# Mutating a nanobody against CcmA

The target is the cell shape determination protein CcmA from Hyphomicrobiaceae, possibly a single domain of it: MREQAFYISADVRIGGSVITDNDVVVAGAVEGRITCRNLRIEPGAVITGDLIADEVDLAGIVRGNVFAHVLYLRSSCQVFGDIFHE

The binder starts as this 125-residue nanobody: QVQLVESGGGSVQAGGSLRLSCAASGSTDSLGLMGWFRQAPGKEREGVAALLKVINKTYYADSVKGRFTVSLDNAKNTVYLQMNSLKPEDTALYYCAAADVVVLGRNPFDNIKYWGQGTQVTVSA

Co-folded model of the target and the binder:
């Protein structure tokens, strides 16, 4: 079972960077960079900025680049930028 | 639930061409990947070609690059594998495959959810 993640709920809008050694789940909006262990972007979430993680599970919208060792792309996702894996 | 039905297999001499078809039915809008695997006798099943629908990109195994082309007819929910310049080592049972989720950065074929029954391709010297 994964450890409890830092959760950004759908009503939250963050301007700035999110930096953690642990997991992050985004249901809201982030305007900035996210750097974490495992990252899940839920349907309806919108990220403007780069994503840097070990694993990214992407179901929402990203306007920026994605850097991950492993990337899971759900049918609902949209990526407006480049994807870099390894 | 998705069902996959392959067709177009057969026998051909080296240097020839074949076109495989895979008709998908059911909840096909949820699919993120459709593609082709093959398995030769005594060998592990290997990914051959895939269309990553979510990001509109194609993947090819090194052994088939430049010779095989994967394409999709969305109106018919049918994925094709055009196989040109066939070699005896291409002889295998070819499977249509599909996944809900596209995986990048490790074996993308570890997440296959739907498989067809397979169609035999035999290439003689």
């Amino acid at each position: 079972m994964r450890e409890q993640a830092f959760y950004i709920s759908a009503d939250v809008r963050i301007g700035g960077s999110v930096i953690t050694d642990n997991d992050v789940v985004v249901a809201g909006a982030v305007e900035g960079r996210i750097t974490c262990r495992n990252l899940r972007i839920e349907p309806g979430a919108v990220i403007t900025g780069d994503l840097i993680a070990d694993e990214v599970d992407l179901a929402g919208i990203v306007r920026g680049n994605v850097f991950a060792h492993v990337l899971y792309l759900r049918s609902s996702c949209q990526v407006f930028g480049d994807i870099f894996h390894e | 639930q998705v069902q996959l039905v392959e067709s177009g297999g057969g026998s051909v001499q080296a240097g020839g061409s074949l076109r495989l078809s895979c008709a998908a039915s059911g909840s096909t809008d949820s699919l993120g990947l459709m593609g082709w695997f093959r398995q030769a006798p005594g060998k592990e099943r290997e990914g051959v070609a895939a269309l990553l629908k979510v990001i509109n990109k194609t993947y090819y195994a090194d052994s088939v690059k430049g010779r095989f082309t994967v394409s999709l007819d969305n109106a018919k929910n049918t994925v094709y594998l055009q196989m040109n310049s066939l070699k005896p080592e291409d002889t295998a049972l070819y499977y249509c495959a599909a996944a809900d989720v596209v995986v990048l950065g490790r074996n993308p074929f570890d997440n296959i959810k739907y498989w067809g029954q397979g169609t035999q391709v035999t290439v003689s010297a």

The site is mostly strand, spanning target Ala68 to Cys77 and Ile83 to His85, along with target Glu55. The binder's CDR3 lies beside it, with Val102 and Leu104 hydrogen-bonded backbone to backbone with target Leu73 and Leu71. Numbering is sequential along each chain, not an antibody scheme.

All structures here, and all judgments of whether binding rises, falls or holds, are computed rather than measured. Each round mutates the parent sequence, meaning the best binder so far. Mutations come in pairs, so neither can be credited alone.

## Near target Leu73 to Ser75

What does G32A/D100E do, when binder Gly32 has no steady contact and Asp100 only grazes target Leu73 and Ser75?

It is expected to help, and becomes the parent sequence. Ala32 rests against target Ser75, while Glu100 also brushes target Arg74. Binder Val54 now reaches Ser75, and binder Arg106 forms a salt bridge with target Glu55. The added methyl may fill a small gap.

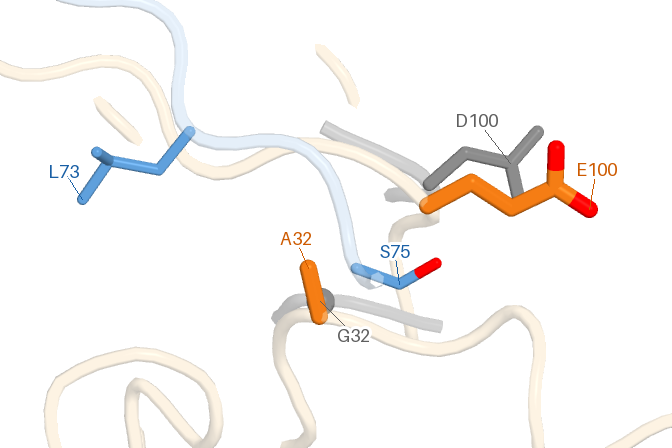
G32A/D100E by target Leu73 and Ser75, with old side chains gray, new ones orange and target residues blue. Each close-up shows one of several predicted models, with close polar atoms joined by dashes; the description keeps to bonds found in a majority of the models.

Binder Ala32 now sits on target Ser75, and Val101 on target Tyr72 and Arg74. How does A32S/V101L fare?

The pair is expected to hurt badly. Ser32 hydrogen-bonds to the Ser75 backbone and Leu101 keeps valine's partners, but binder Leu104 loses target Ile83. The longer leucine may displace CDR3.

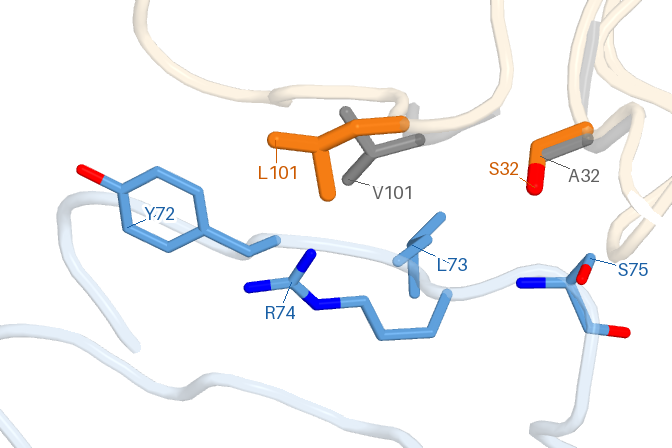
A32S/V101L with target Tyr72, Leu73, Arg74 and Ser75.

What about V54I/V102P, where binder Val54 contacts target Leu73, Ser75 and Cys77, and Val102 both touches Leu73 and bonds to its backbone?

A large loss is predicted, with no reliable placement of the binder. Proline lacks an amide hydrogen and restricts the backbone, so it plausibly disrupts the strand pairing.

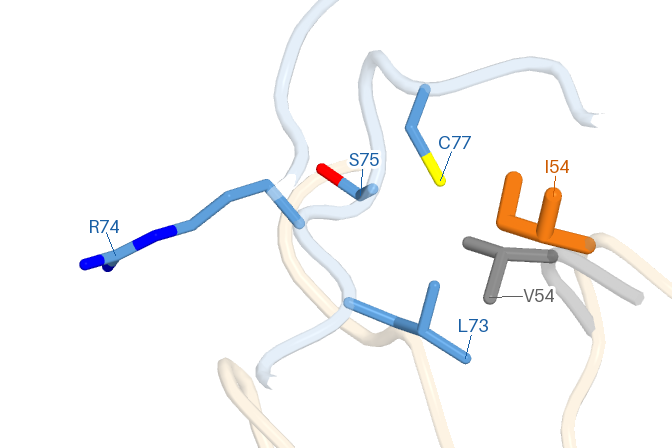
V54I with target Leu73, Arg74, Ser75 and Cys77.

## Along the paired strand and its flanks

Binder Val102 lies on target Leu73, and Leu104 on target Leu71, Leu73, Ile83 and His85. What follows from V102N/L104I?

This is expected to help and is carried forward. Both backbone pairings survive, and Ile104 keeps leucine's partners, though Asn102 no longer packs against Leu73. Binder Asp29 gains a backbone hydrogen bond to target Ser75, while Ala32 and Ile55 lose their packing and Arg106 its salt bridge. Isoleucine's preference for strands may contribute.

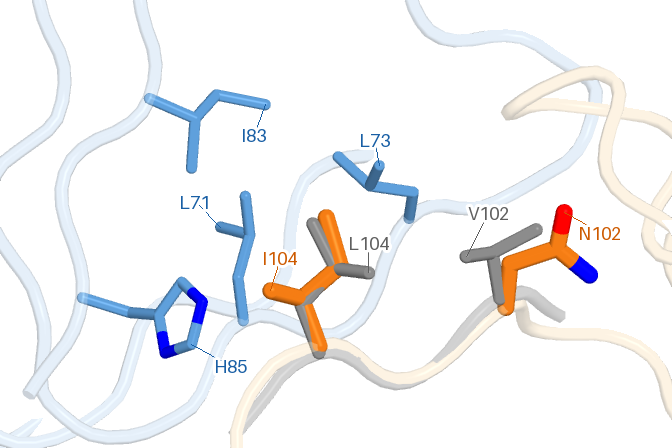
V102N/L104I with target Leu71, Leu73, Ile83 and His85.

Does S30D/E100D matter, given that binder Ser30 skims target Ser75 and Glu100 skims target Leu73, Arg74 and Ser75?

Binding is expected to stay about level, and the parent sequence is kept. Asp30 remains peripheral, while Asp100 forms a salt bridge with Arg74. Such an exposed charge pair may gain little over contact with water.

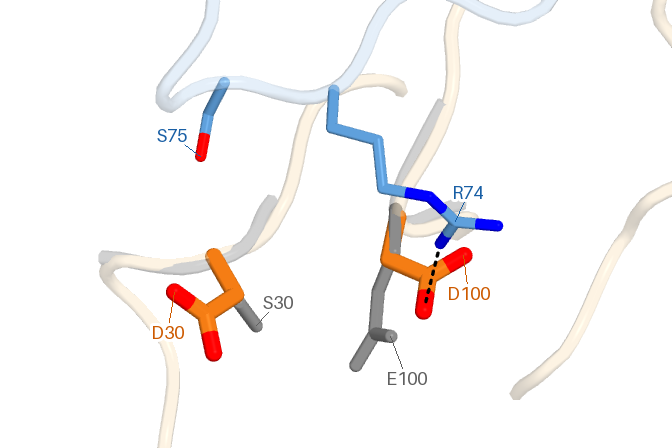
S30D/E100D with target Arg74 and Ser75.

Binder Ile55 now only grazes target Leu73, whose backbone pairs with Asn102. What comes of I55M/N102Y?

It is expected to hurt considerably. Met55 stays marginal and Tyr102 keeps the pairing, but binder Val54 loses Leu73, Ile104 loses target Ile83, and Arg106 loses its hydrogen bond to target Tyr72. The bulky ring may push neighbouring residues out of place.

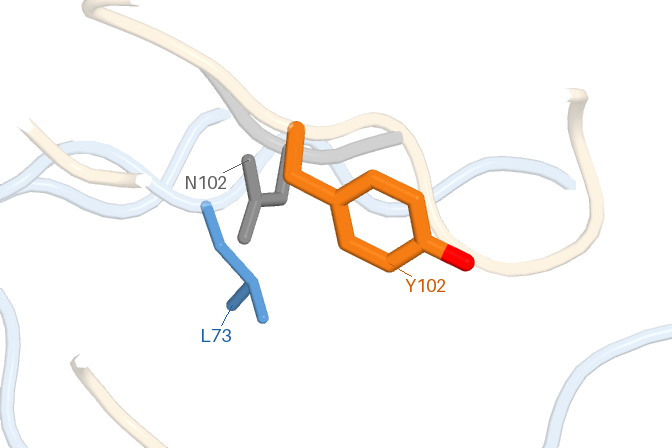
N102Y beside target Leu73.

## Around target Tyr72 and Leu71

How does L31Y/R106F do, with binder Leu31 brushing target Ser75, and Arg106 lying on target Val70 and hydrogen-bonding to Tyr72?

The prediction is a steep drop, and the complex cannot be modelled with confidence. Phenylalanine lacks arginine's charge and hydrogen-bond donors, which may matter, although Tyr31 could also disturb CDR1.

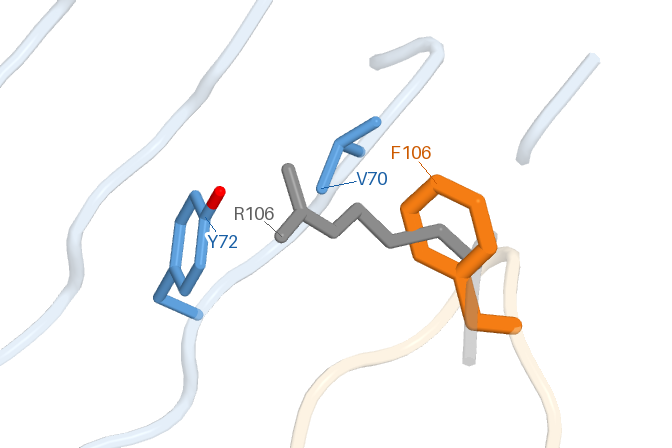
R106F with target Val70 and Tyr72.

And I55S/N111R, where binder Ile55 has only faint contact with target Leu73, and Asn111 with target Tyr72?

These mutations are expected to hurt greatly, leaving the binder's position uncertain. Such light contacts do not explain the loss; either residue might support the shape of its loop.

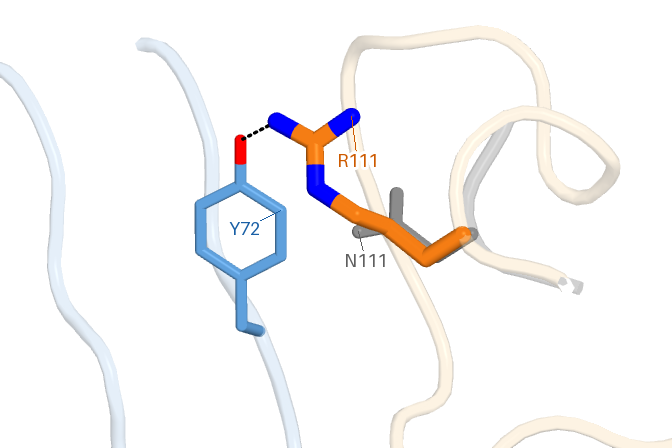
N111R near target Tyr72.

Binder Val103 rests on target Tyr72, while Leu31 is at the fringe by target Ser75. What happens with L31H/V103L?

Predicted binding falls sharply, and no convincing complex emerges. Leucine favors strands less than valine does and may fit Tyr72 poorly, but the polar His31 could equally be responsible.

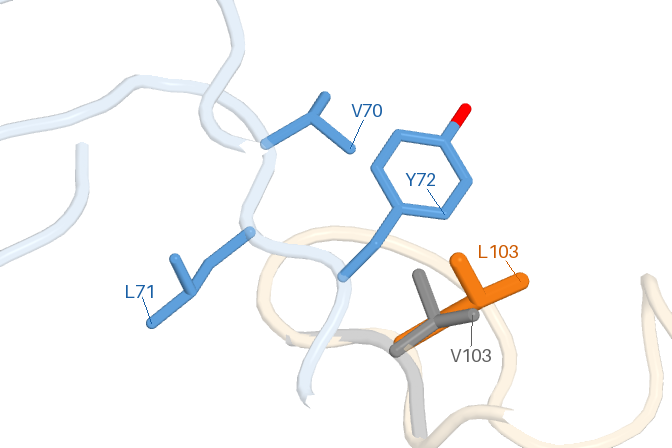
V103L with target Val70, Leu71 and Tyr72.

What of N102V/V103Y, which changes the binder asparagine paired with target Leu73 and the valine on target Tyr72?

It too is expected to hurt severely, with no dependable binding arrangement. Val102 held the pairing in earlier designs, so crowding by Tyr103 is a candidate cause, though the return to valine may also be costly.

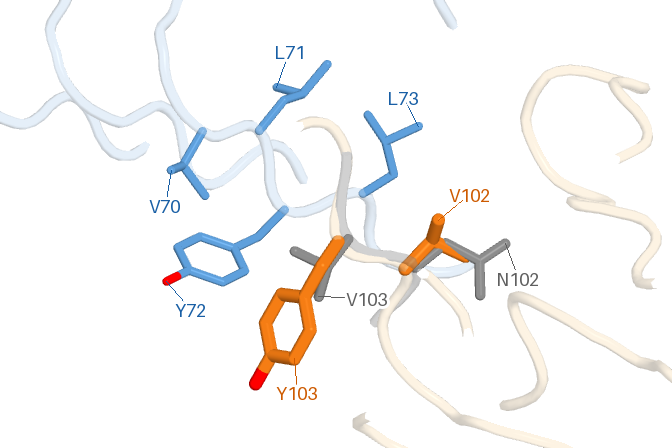
N102V/V103Y with target Val70, Leu71, Tyr72 and Leu73.

Binder Ile104 touches target Leu71, Leu73, Ile83 and His85, and Asn111 just reaches target Tyr72. Where does I104V/N111I lead?

A major setback is predicted, and the binder is not placed with any certainty. Valine may be too short for this largely hydrophobic patch, or the loop may need Asn111, which was also replaced in I55S/N111R.

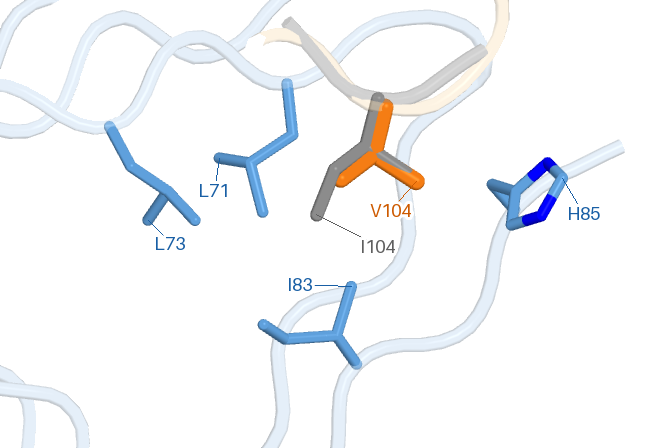
I104V with target Leu71, Leu73, Ile83 and His85.

## CDR3 from target Arg74 to His85

What does S30M/G105F change, when binder Ser30 grazes target Ser75 and Gly105 grazes target His69, Val70 and His85?

It is expected to help, giving a new parent sequence. Met30 stays peripheral, but Phe105 settles against target His69, Ile83, Phe84 and His85. Binder Ile104 gives up Ile83 and His85, and Glu100 gains a salt bridge with target Arg74. The ring probably covers surface that glycine left open.

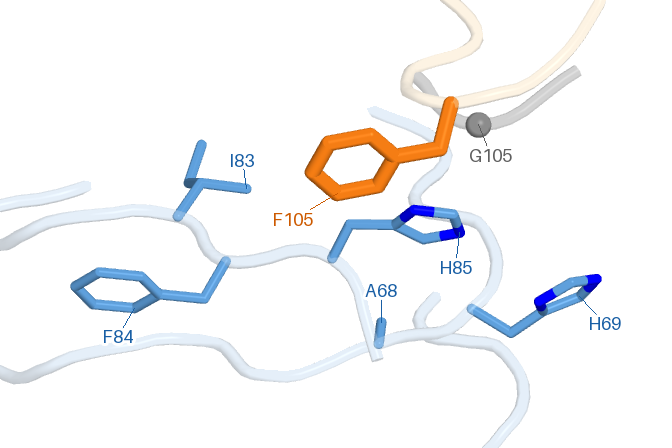
G105F with target Ala68, His69, Ile83, Phe84 and His85.

With binder Met30 just touching target Ser75 and Asn102 paired with target Leu73, how does M30Y/N102D compare?

This pair is expected to hurt. Tyr30 remains marginal, Asp102 keeps the pairing, and binder Arg106 even regains its salt bridge with target Glu55. The contacts do not explain the decline, though a charge beside hydrophobic Leu73 may be unfavorable.

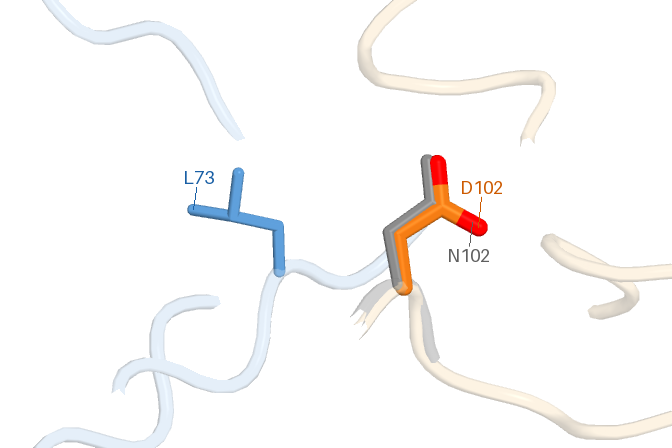
N102D beside target Leu73.

What if N102H/F105H replaces both the binder asparagine at target Leu73 and the ring against target His69, Ile83, Phe84 and His85?

Binding is expected to suffer heavily, and the modelled complex is unreliable. Histidine is smaller and more polar than phenylalanine, so it may cover that patch poorly, while a ring at 102 may crowd the strand.

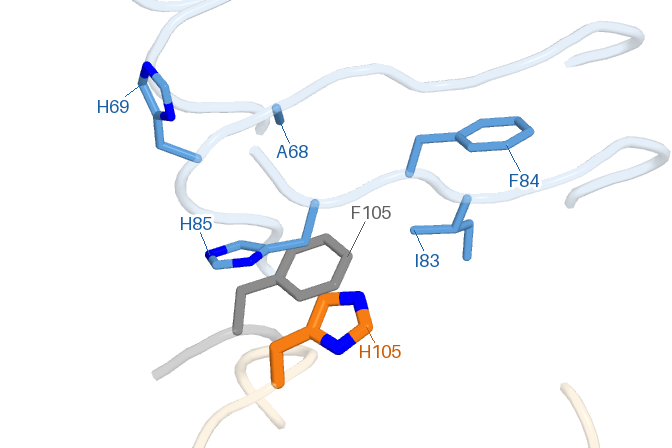
F105H with target Ala68, His69, Ile83, Phe84 and His85.

Binder Glu100 forms a salt bridge with target Arg74, and Val103 sits on target Tyr72. What is the effect of E100G/V103R?

It is expected to hurt a great deal, with no trustworthy placement. Glycine removes the acid and loosens the backbone, while arginine brings bulk and a positive charge that Arg74 may repel.

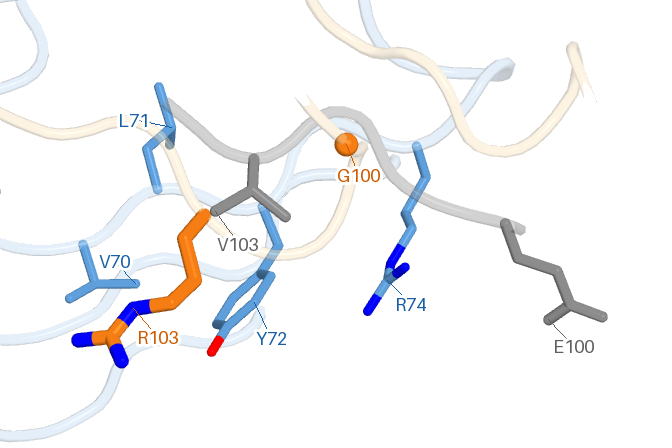
E100G/V103R with target Val70, Leu71, Tyr72 and Arg74.

How about L31I/F105Y, with binder Leu31 brushing target Ser75 and Phe105 against target His69 and Ile83 to His85?

Though both mutations are conservative, the predicted loss is large and the binder's position unresolved. The added hydroxyl may not fit. However, every round that replaces Leu31 does badly, so that residue may support the fold.

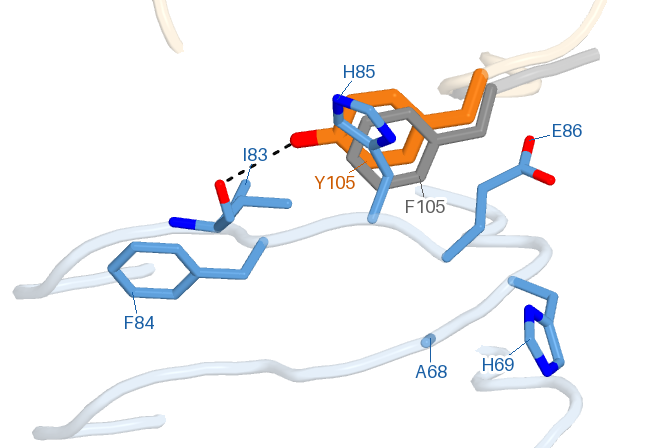
F105Y with target Ala68, His69, Ile83, Phe84, His85 and Glu86.

What does N102V/I104L do, restoring the starting residues where binder Asn102 pairs with target Leu73, and Ile104 pairs with target Leu71 and touches both leucines?

The reversal is expected to hurt substantially. Both pairings persist, Leu104 reaches target Ile83 and binder Ala32 returns to target Ser75, but Glu100 loses its salt bridge with target Arg74. The contacts hardly account for so large a drop, but its direction agrees with the earlier gain from V102N/L104I.

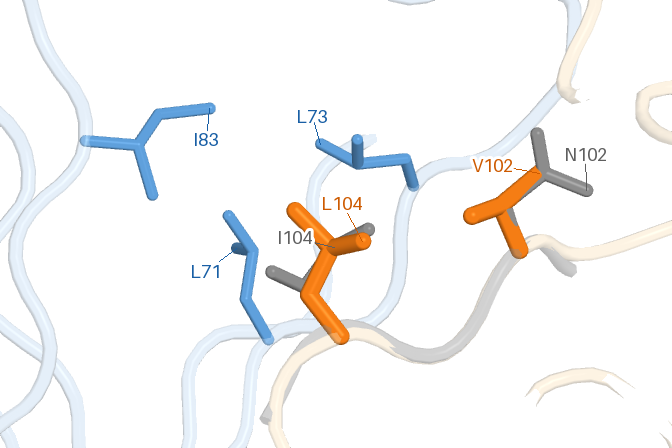
N102V/I104L with target Leu71, Leu73 and Ile83.

## The whole interface

The best design carries S30M/G32A/D100E/V102N/L104I/G105F. It has a confidently modelled interface and is predicted to bind far better than the starting nanobody.

Its sequence is: QVQLVESGGGSVQAGGSLRLSCAASGSTDMLALMGWFRQAPGKEREGVAALLKVINKTYYADSVKGRFTVSLDNAKNTVYLQMNSLKPEDTALYYCAAAEVNVIFRNPFDNIKYWGQGTQVTVSA

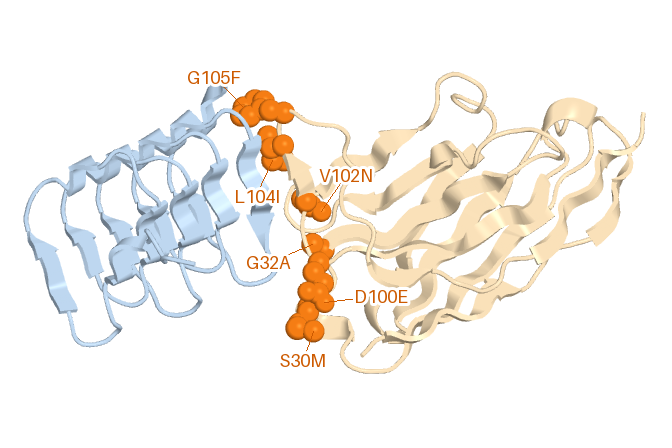
The final complex, with the target pale blue, the binder pale orange and side chains that differ from the start as orange spheres.

What does this target want from a binder?

The predictions favor a CDR3 whose backbone pairs with target Leu71 and Leu73, with Asn102 and Ile104 as the preferred combination. They favor compact valines at binder 101 and 103 against target Tyr72, and a nonpolar phenylalanine ring at 105 against target His69 and Ile83 to His85. Binder Arg106 supplies a hydrogen bond to Tyr72, and an acid at 100 can meet target Arg74. At the edges, binder Val54 covers target Leu73, Asp29 bonds to target Ser75, and Asn111 rests on Tyr72.

With the caution that every mutation had a partner, the predictions argue against proline, rings or a negative charge at 102, larger residues at 101 or 103, a shorter one at 104, and polar rings at 105. They also favor leaving binder Leu31, Ile55 and Asn111 alone, modest as their contacts are.